A phenylalanine on one strand of a porin from Pseudoalteromonas offers a binder a broad aromatic face, with a tryptophan nearby and many acidic residues around it. The binder here is a nanobody, numbered sequentially along its chain, as is the target. All structures and changes in binding are computed, not measured.

Target sequence: MKALSLIGLLFYSGFSMANSHEVSVGFGEFLEIEDGFLGVQYRHYLTELENDGTPYGLQGYLQKSNNFSVGGFKNDDWHLYQADAEFFIGRDWRVAVDVTQFRDDSALFTATRDTIALVQVGRFVSENMQLGVTLIGERSEFDNYGVDERDTETAIAPFFRYTEIDNGVGWDVKMQKVAADIDFWQIHAGYYLAKNWQISASARLREDDFDQSVVELQTDYWFSSQSALKFGIGSALDDGGINTITLIYTQRF

Starting nanobody: EVQLVESGGGLVQAGGSLRLSCAASGFKVRLAYMTWYRQAPGKEREWVAAIDPLGNGEYADSVKGRFTISRDNSKNTVYLQMNSLKPEDTAVYYCNVKKLGIDGKLRNYWGQGTQVTVSS

Computed backbone of the complex, before any changes:
Amino acid sequence: MKALSLIGLLFYSGFSMANSHEVSVGFGEFLEIEDGFLGVQYRHYLTELENDGTPYGLQGYLQKSNNFSVGGFKNDDWHLYQADAEFFIGRDWRVAVDVTQFRDDSALFTATRDTIALVQVGRFVSENMQLGVTLIGERSEFDNYGVDERDTETAIAPFFRYTEIDNGVGWDVKMQKVAADIDFWQIHAGYYLAKNWQISASARLREDDFDQSVVELQTDYWFSSQSALKFGIGSALDDGGINTITLIYTQRF
Amino acid sequence: EVQLVESGGGLVQAGGSLRLSCAASGFKVRLAYMTWYRQAPGKEREWVAAIDPLGNGEYADSVKGRFTISRDNSKNTVYLQMNSLKPEDTAVYYCNVKKLGIDGKLRNYWGQGTQVTVSS
């Protein structure tokens, strides 16, 4: 309710109708936690997005518009901060960076922090295919009387992405294999039924223990070239039920 | 990647004791807020105890004074010492941590659970 008022205020501030800005407001709930997370994200496209018949939710990628975002999600004890950027370099290269930090303030006198940084470097080997590698760094620490101890881990993940859109309809498929202490696959298959409607499924599949795998189903519906609602559900395979629900509203300007 | 494995459950008479273990990998327990939960059949999962990076323990009222949470950083393991057990303590006990997965997404990580059965 109050988040929708914030989106209205941003729209009132006179942002251009040229589709170069996005504000998103999201809600999520964990089954073990009664309070949901409230979050907001801002994205800026450095080249205006054009309504050229391609899917609204994929225009940044297909039109190769450099972009960045910042966002935060919180409840009483948990804060999640996120920033990302995506750069299309020349005709053939893409670099994406994502930094996410989770802060857990549950303890009275301490806080824990996790930071993940992802750097993805890819090459477009055809109109429809990108191949590359994701470099992953993780840092854990706690925050009291100065940081006494921290731990850093790294991983690497070869990836590919196949995207074939014809008249607003088609596939966007992403896969990578994370080579870490425990190897796993990340797979995302999105299908655009129309330029304004995507359904998708995602999975994180553990090779050593398939029952510890996670799957998600999502739908992303654009009421116009400027406003959308995304709804998703997710489940761990060993739990047998819905573990997560997400609802995200996006307003583009 | 984060993994948690509980052990040490079993059948015990009322008034007895058990020590549960949660072996962790993929992160250091010293840097994390670690939690024990339990779930009796047909009931909601219930928070039991937690330990912070400084080693301070917190406890649910129903177990305070009887249960003690601790950890051994060299073994990367968290313990729950359960004394003066009552039949109402019968449940599957789970350890938990909330952390970013290596895929950059916030996740609850749970172990498989260990059964504790307290007979009257």

At the start, the nanobody's CDR3 loop sets Lys98, Leu100 and Leu106 against that target residue, Phe102, while CDR1 and CDR2 meet the area around target Phe142. Each step edits the parent sequence, meaning the best design so far, and is compared with it.

How does binding shift, if at all, with I102L?

Prediction: It shifts upward. In CDR3, Ile102 rests on target Ile136, Ala155 and Phe184, and leucine exchanges Ala155 for Val178. Both side chains are hydrophobic and equal in size, so leucine's branching may simply fit better. Binder Glu1 also gains a backbone hydrogen bond to target Asp181. The edit is kept.

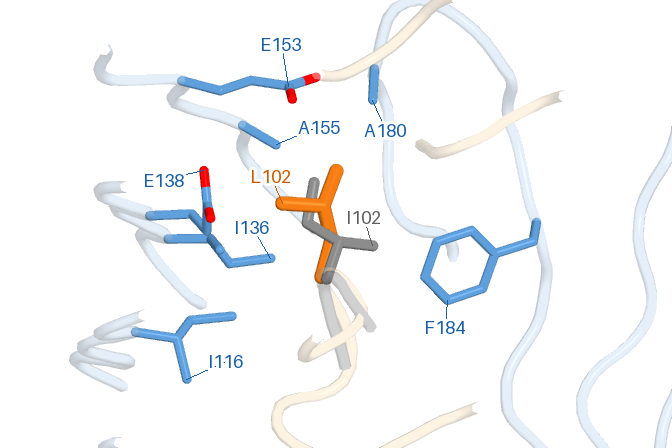
I102L near target Ile136, Ala155 and Phe184, with the old side chain gray, the new one orange and target residues blue. The close-ups each come from a single predicted structure, whose polar contacts are dashed; some don't hold up in repeat predictions, and the text doesn't count them.

How does L106G alter the way the binder recognises the target?

Prediction: Recognition worsens. Leu106 in CDR3 nestles among target Phe30, Phe37, Leu80 and Phe102, whereas glycine only grazes Leu80. Removing the side chain probably leaves this oily patch uncovered. Leucine stays.

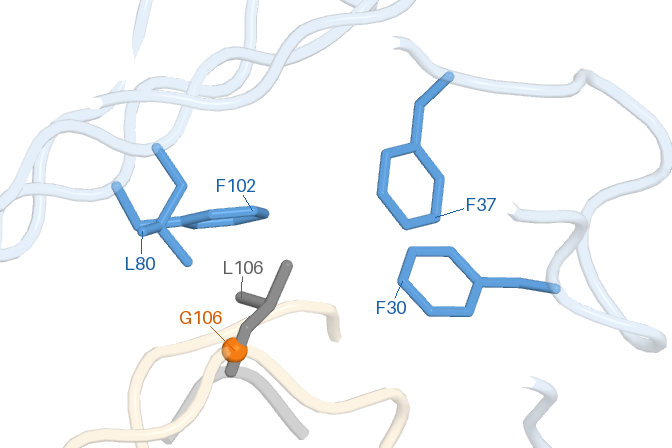
L106G with target Phe30, Phe37, Leu80 and Phe102.

How do G26S and Y109K rate as a joint modification?

Prediction: Harmful, most likely. Ser26 in CDR1 makes a hydrogen bond to target Asp181, which glycine hardly reached. In CDR3, Tyr109 brushes target Arg204, but lysine finds no lasting partner, and binder Asp103 stops leaning on that arginine. Extra positive charge may be unwelcome there, though the edits cannot be separated. Both are dropped.

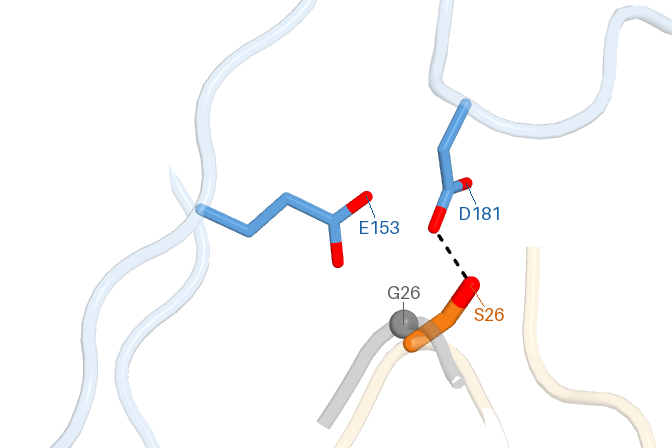
G26S with target Glu153 and Asp181.

Which label fits G104L with L106Y: beneficial, detrimental or neutral?

Prediction: Strongly detrimental. In CDR3, Leu104 presses on target Asp98, Ile116 and Leu118, where glycine made little contact. Tyr106 keeps most of leucine's partners, trading target Phe37 for Trp78 and a hydrogen bond. Meanwhile, binder Leu100 loses its backbone hydrogen bond to target Asp114, suggesting that the added bulk displaces the loop. Neither edit is kept.

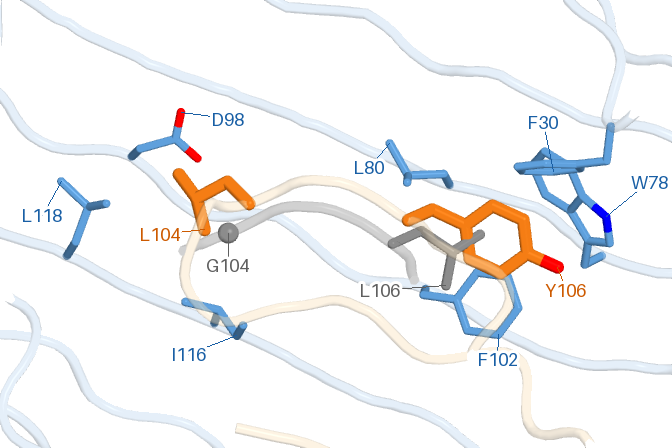
G104L and L106Y with target Trp78, Asp98, Phe102, Ile116 and Leu118.

Does binding shift with Y33K and L102I?

Prediction: It shifts downward. In CDR1, Tyr33 lies against target Ser106 and Ala107, while lysine forms a salt bridge to target Asp104 and a hydrogen bond to Ser106. Binder Ile102 touches the same residues as leucine, but the bond from binder Glu1 to target Asp181 disappears. Undoing the earlier gain may explain part of the decline. The parent sequence stands.

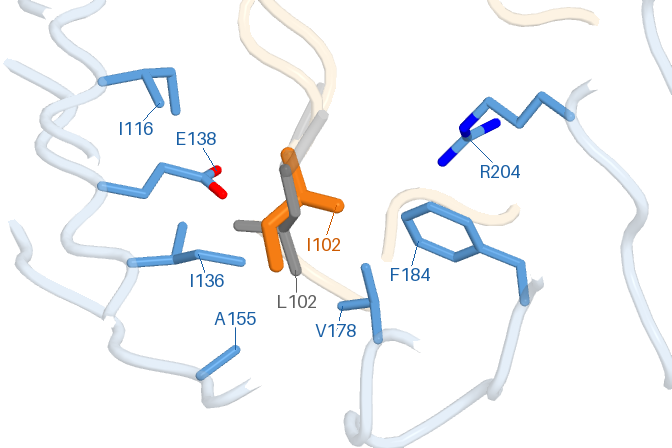
L102I with target Ile136, Val178 and Phe184.

What do Y33M and L106E do to recognition?

Prediction: Recognition worsens sharply. The variant cannot be placed reliably on the target, so its contacts are unknown. Burying glutamate among the hydrophobic partners of binder Leu106 is plausibly costly, but losing the ring of binder Tyr33 could matter too. Both edits are discarded.

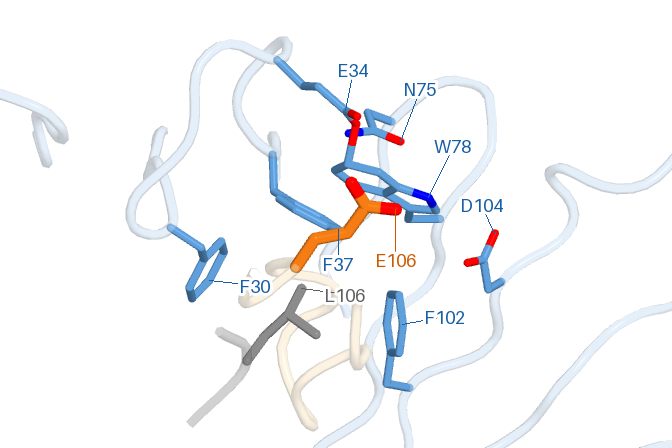
L106E laid onto the parent sequence's pose, with target Phe30, Phe37, Trp78 and Phe102.

How does Y109F rate as a modification?

Prediction: Neutral, most likely. Without its hydroxyl, this CDR3 residue loses a faint contact with target Arg204 that apparently contributes little. Elsewhere, binder Arg107 gains a salt bridge to target Glu32, and binder Leu106 swaps target Phe30 for Ile33. The parent sequence retains tyrosine.

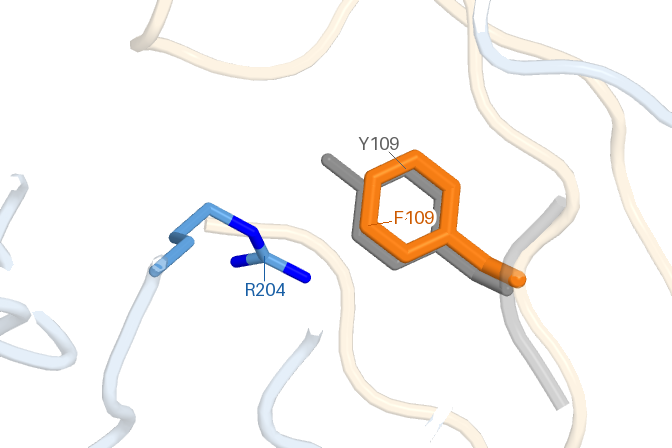
Y109F with target Arg204.

Is G104L alone beneficial, detrimental or neutral?

Prediction: Detrimental. Leucine again reaches target Asp98, Ile116 and Leu118, but binder Leu100 pulls away from target Gln101 and Thr115. Glycine probably lets the loop seat more closely, and it stays. The loss is smaller than with L106Y included, implying that tyrosine adds its own penalty in that pair.

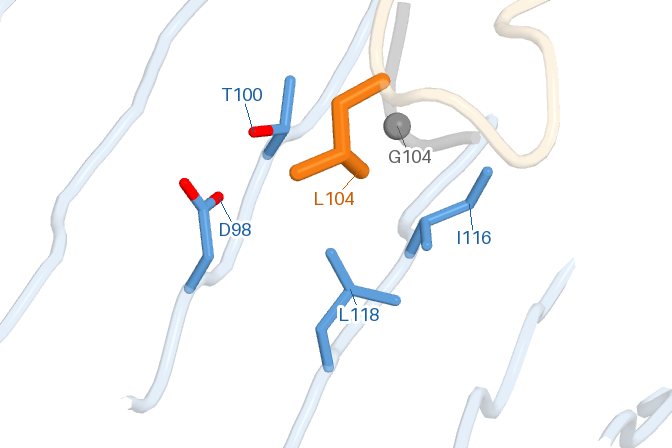
G104L with target Asp98, Thr100, Ile116 and Leu118.

Which way, if any, does binding move with D52R and D103N?

Prediction: It moves far downward. Asp52 in CDR2 sits against target Ala107, and Asp103 in CDR3 meets target Phe184 and Gln186 while forming a salt bridge with Arg204. No trustworthy arrangement emerges for the variant. Arginine's bulk or the loss of that charge pair could be responsible. Both aspartates remain.

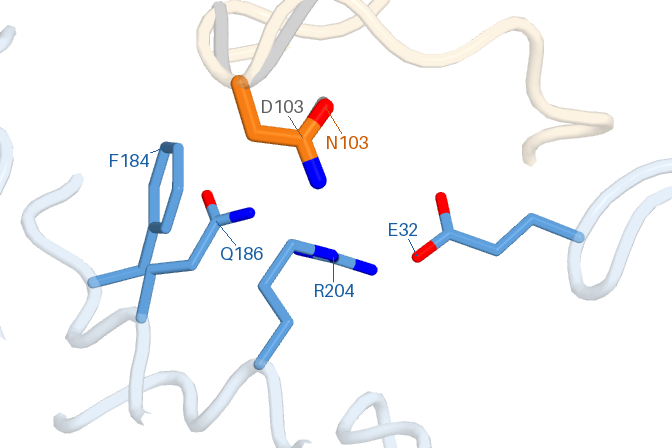
D103N with target Glu32, Phe184, Gln186 and Arg204.

How do R30Y and N108M alter recognition?

Prediction: Recognition improves. In CDR1, Tyr30 gives up arginine's salt bridge to target Glu149 and only skims the surface. In CDR3, the loosely engaged Asn108 becomes a methionine that settles on target Phe30 and Ile33, and binder Tyr37 joins it on Ile33. Covering this hydrophobic spot is a plausible explanation, although neither edit is tested alone. Both enter the parent sequence.

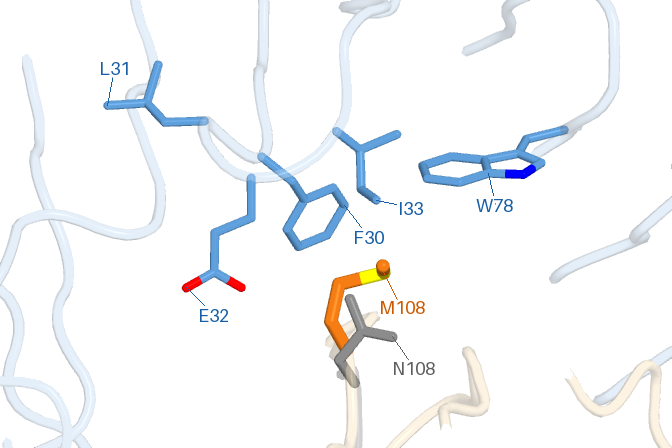
N108M with target Phe30, Glu32, Ile33 and Trp78.

How would you rate K98R together with L102N?

Prediction: Neutral, most likely. In CDR3, Arg98 retains lysine's contacts with target Trp78 and Phe102, adding a salt bridge to Asp104 and a hydrogen bond to Ser106. Binder Asn102 leaves target Ile136 and Val178 but hydrogen bonds to Gln186 and Arg204. The polar gains may offset the lost hydrophobic contact. Neither edit is carried forward.

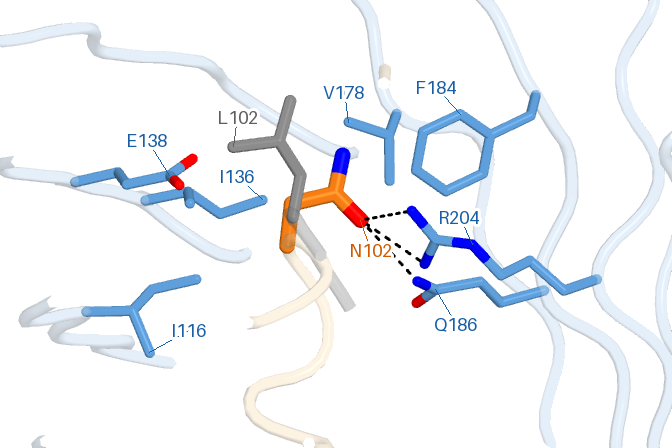
L102N with target Ile136, Val178, Phe184, Gln186 and Arg204.

Which label suits P53G with M108L: beneficial, detrimental or neutral?

Prediction: Beneficial. In CDR2, Pro53 rests on target Thr110, Thr112 and Phe142, contacts that glycine largely surrenders. Binder Leu108 covers target Phe30 and Ile33 as methionine did, and binder Leu106 picks up target Leu80. These contacts do not clearly explain the gain. Both edits are kept.

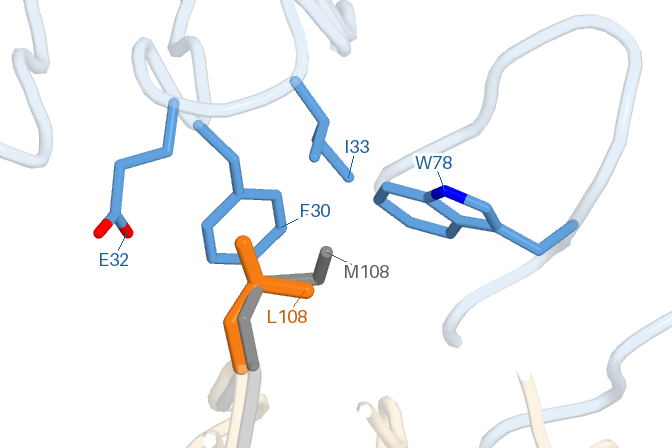
M108L with target Phe30, Glu32, Ile33 and Trp78.

How does binding shift, if at all, with L102I and L108N?

Prediction: It shifts steeply downward. Both CDR3 positions revert to their starting residues. Ile102 exchanges target Val178 for Ala155. Asn108 keeps target Ile33 and hydrogen bonds to the backbone of Glu32, but loses Phe30, as does binder Lys98. Poorer hydrophobic coverage is the likely cost, and both leucines stay.

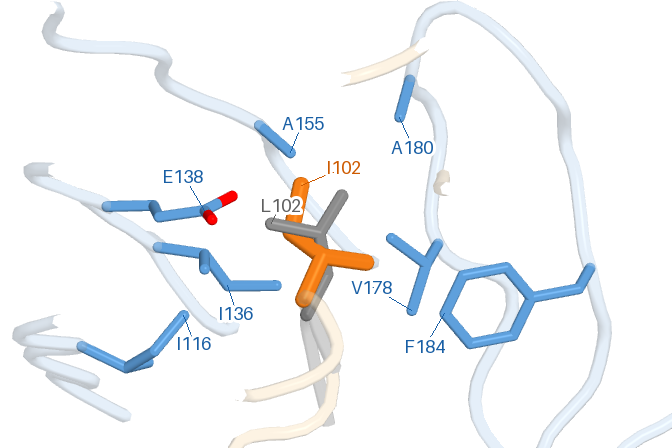
L102I with target Ile136, Ala155, Val178 and Phe184.

What happens to recognition with L31I and D52N?

Prediction: Recognition worsens. In CDR1, Ile31 keeps most of leucine's partners, including target Phe142, but loses Glu141. In CDR2, Asn52 only brushes the target loop around Ala107, where aspartate sat firmly. Either change could loosen the fit, and neither is adopted.

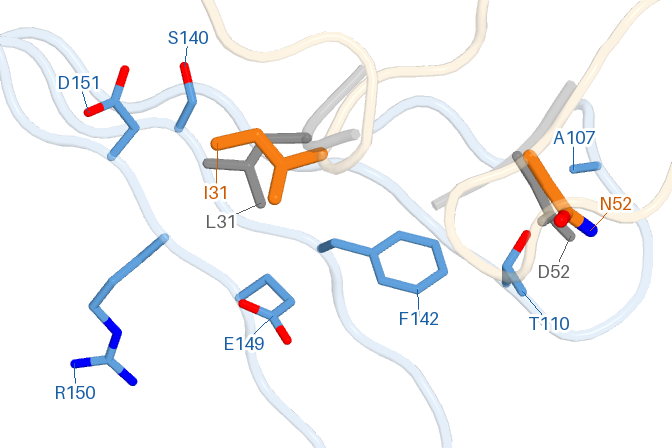
L31I and D52N with target Ala107, Thr110, Ser140, Phe142 and Glu149.

How do G101A and D103T rate as a pair?

Prediction: Very harmful, most likely. In CDR3, Gly101 lies just within reach of target Ile116, and Asp103 contacts target Gln186. The variant's placement is too uncertain to show what replaces these contacts. An added methyl might crowd the loop, or threonine might remove a useful charge. The parent sequence is unchanged.

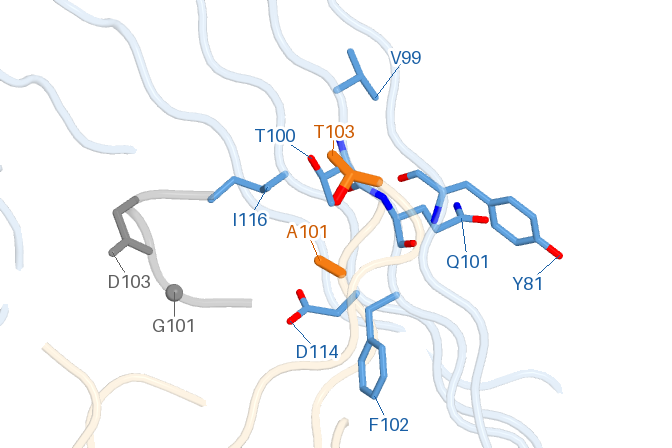
G101A and D103T laid onto the parent sequence's pose, with target Thr100, Phe102, Asp114 and Ile116.

The best design overall carries R30Y, P53G, I102L and N108L. It is predicted to bind far better than the start, with a confidently modelled interface.

Final nanobody: EVQLVESGGGLVQAGGSLRLSCAASGFKVYLAYMTWYRQAPGKEREWVAAIDGLGNGEYADSVKGRFTISRDNSKNTVYLQMNSLKPEDTAVYYCNVKKLGLDGKLRLYWGQGTQVTVSS

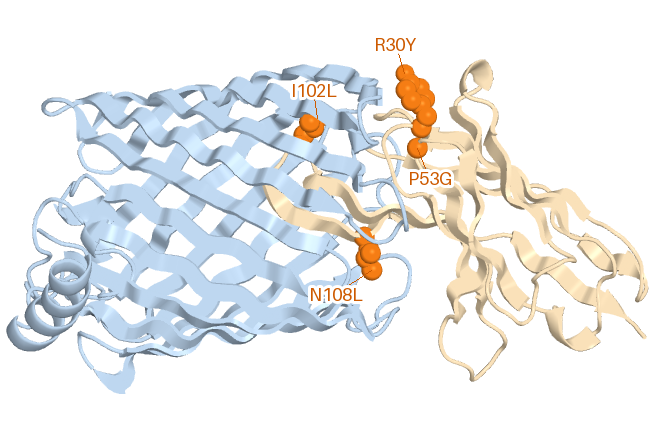
The final complex, with the target pale blue, the binder pale orange and side chains that differ from the start as orange spheres.

Against this target, the predictions favor a CDR3 rich in leucine. Binder Leu100 and Leu106 share target Phe102, Leu108 covers target Phe30 and Ile33, and Leu102 meets target Ile136, Val178 and Phe184. Leucine beats isoleucine at binder position 102, though asparagine holds level when paired with K98R. Around this core, binder Lys98, Lys99 and Lys105 pair with acidic target residues, while binder Leu31 and Leu54 contact target Phe142. Binder Tyr30 and Gly53 arrive only alongside other edits, so their own value is unknown.

The predictions also favor keeping glycine at binder position 104 and, on the weaker evidence of paired edits, Gly101, Asp52 and Asp103. They disfavor stripping the side chain from Leu106, and variants with tyrosine or glutamate there fare poorly too. New hydrogen bonds and salt bridges do not reliably raise predicted binding, whereas every improving step includes a nonpolar side chain fitted to a hydrophobic patch.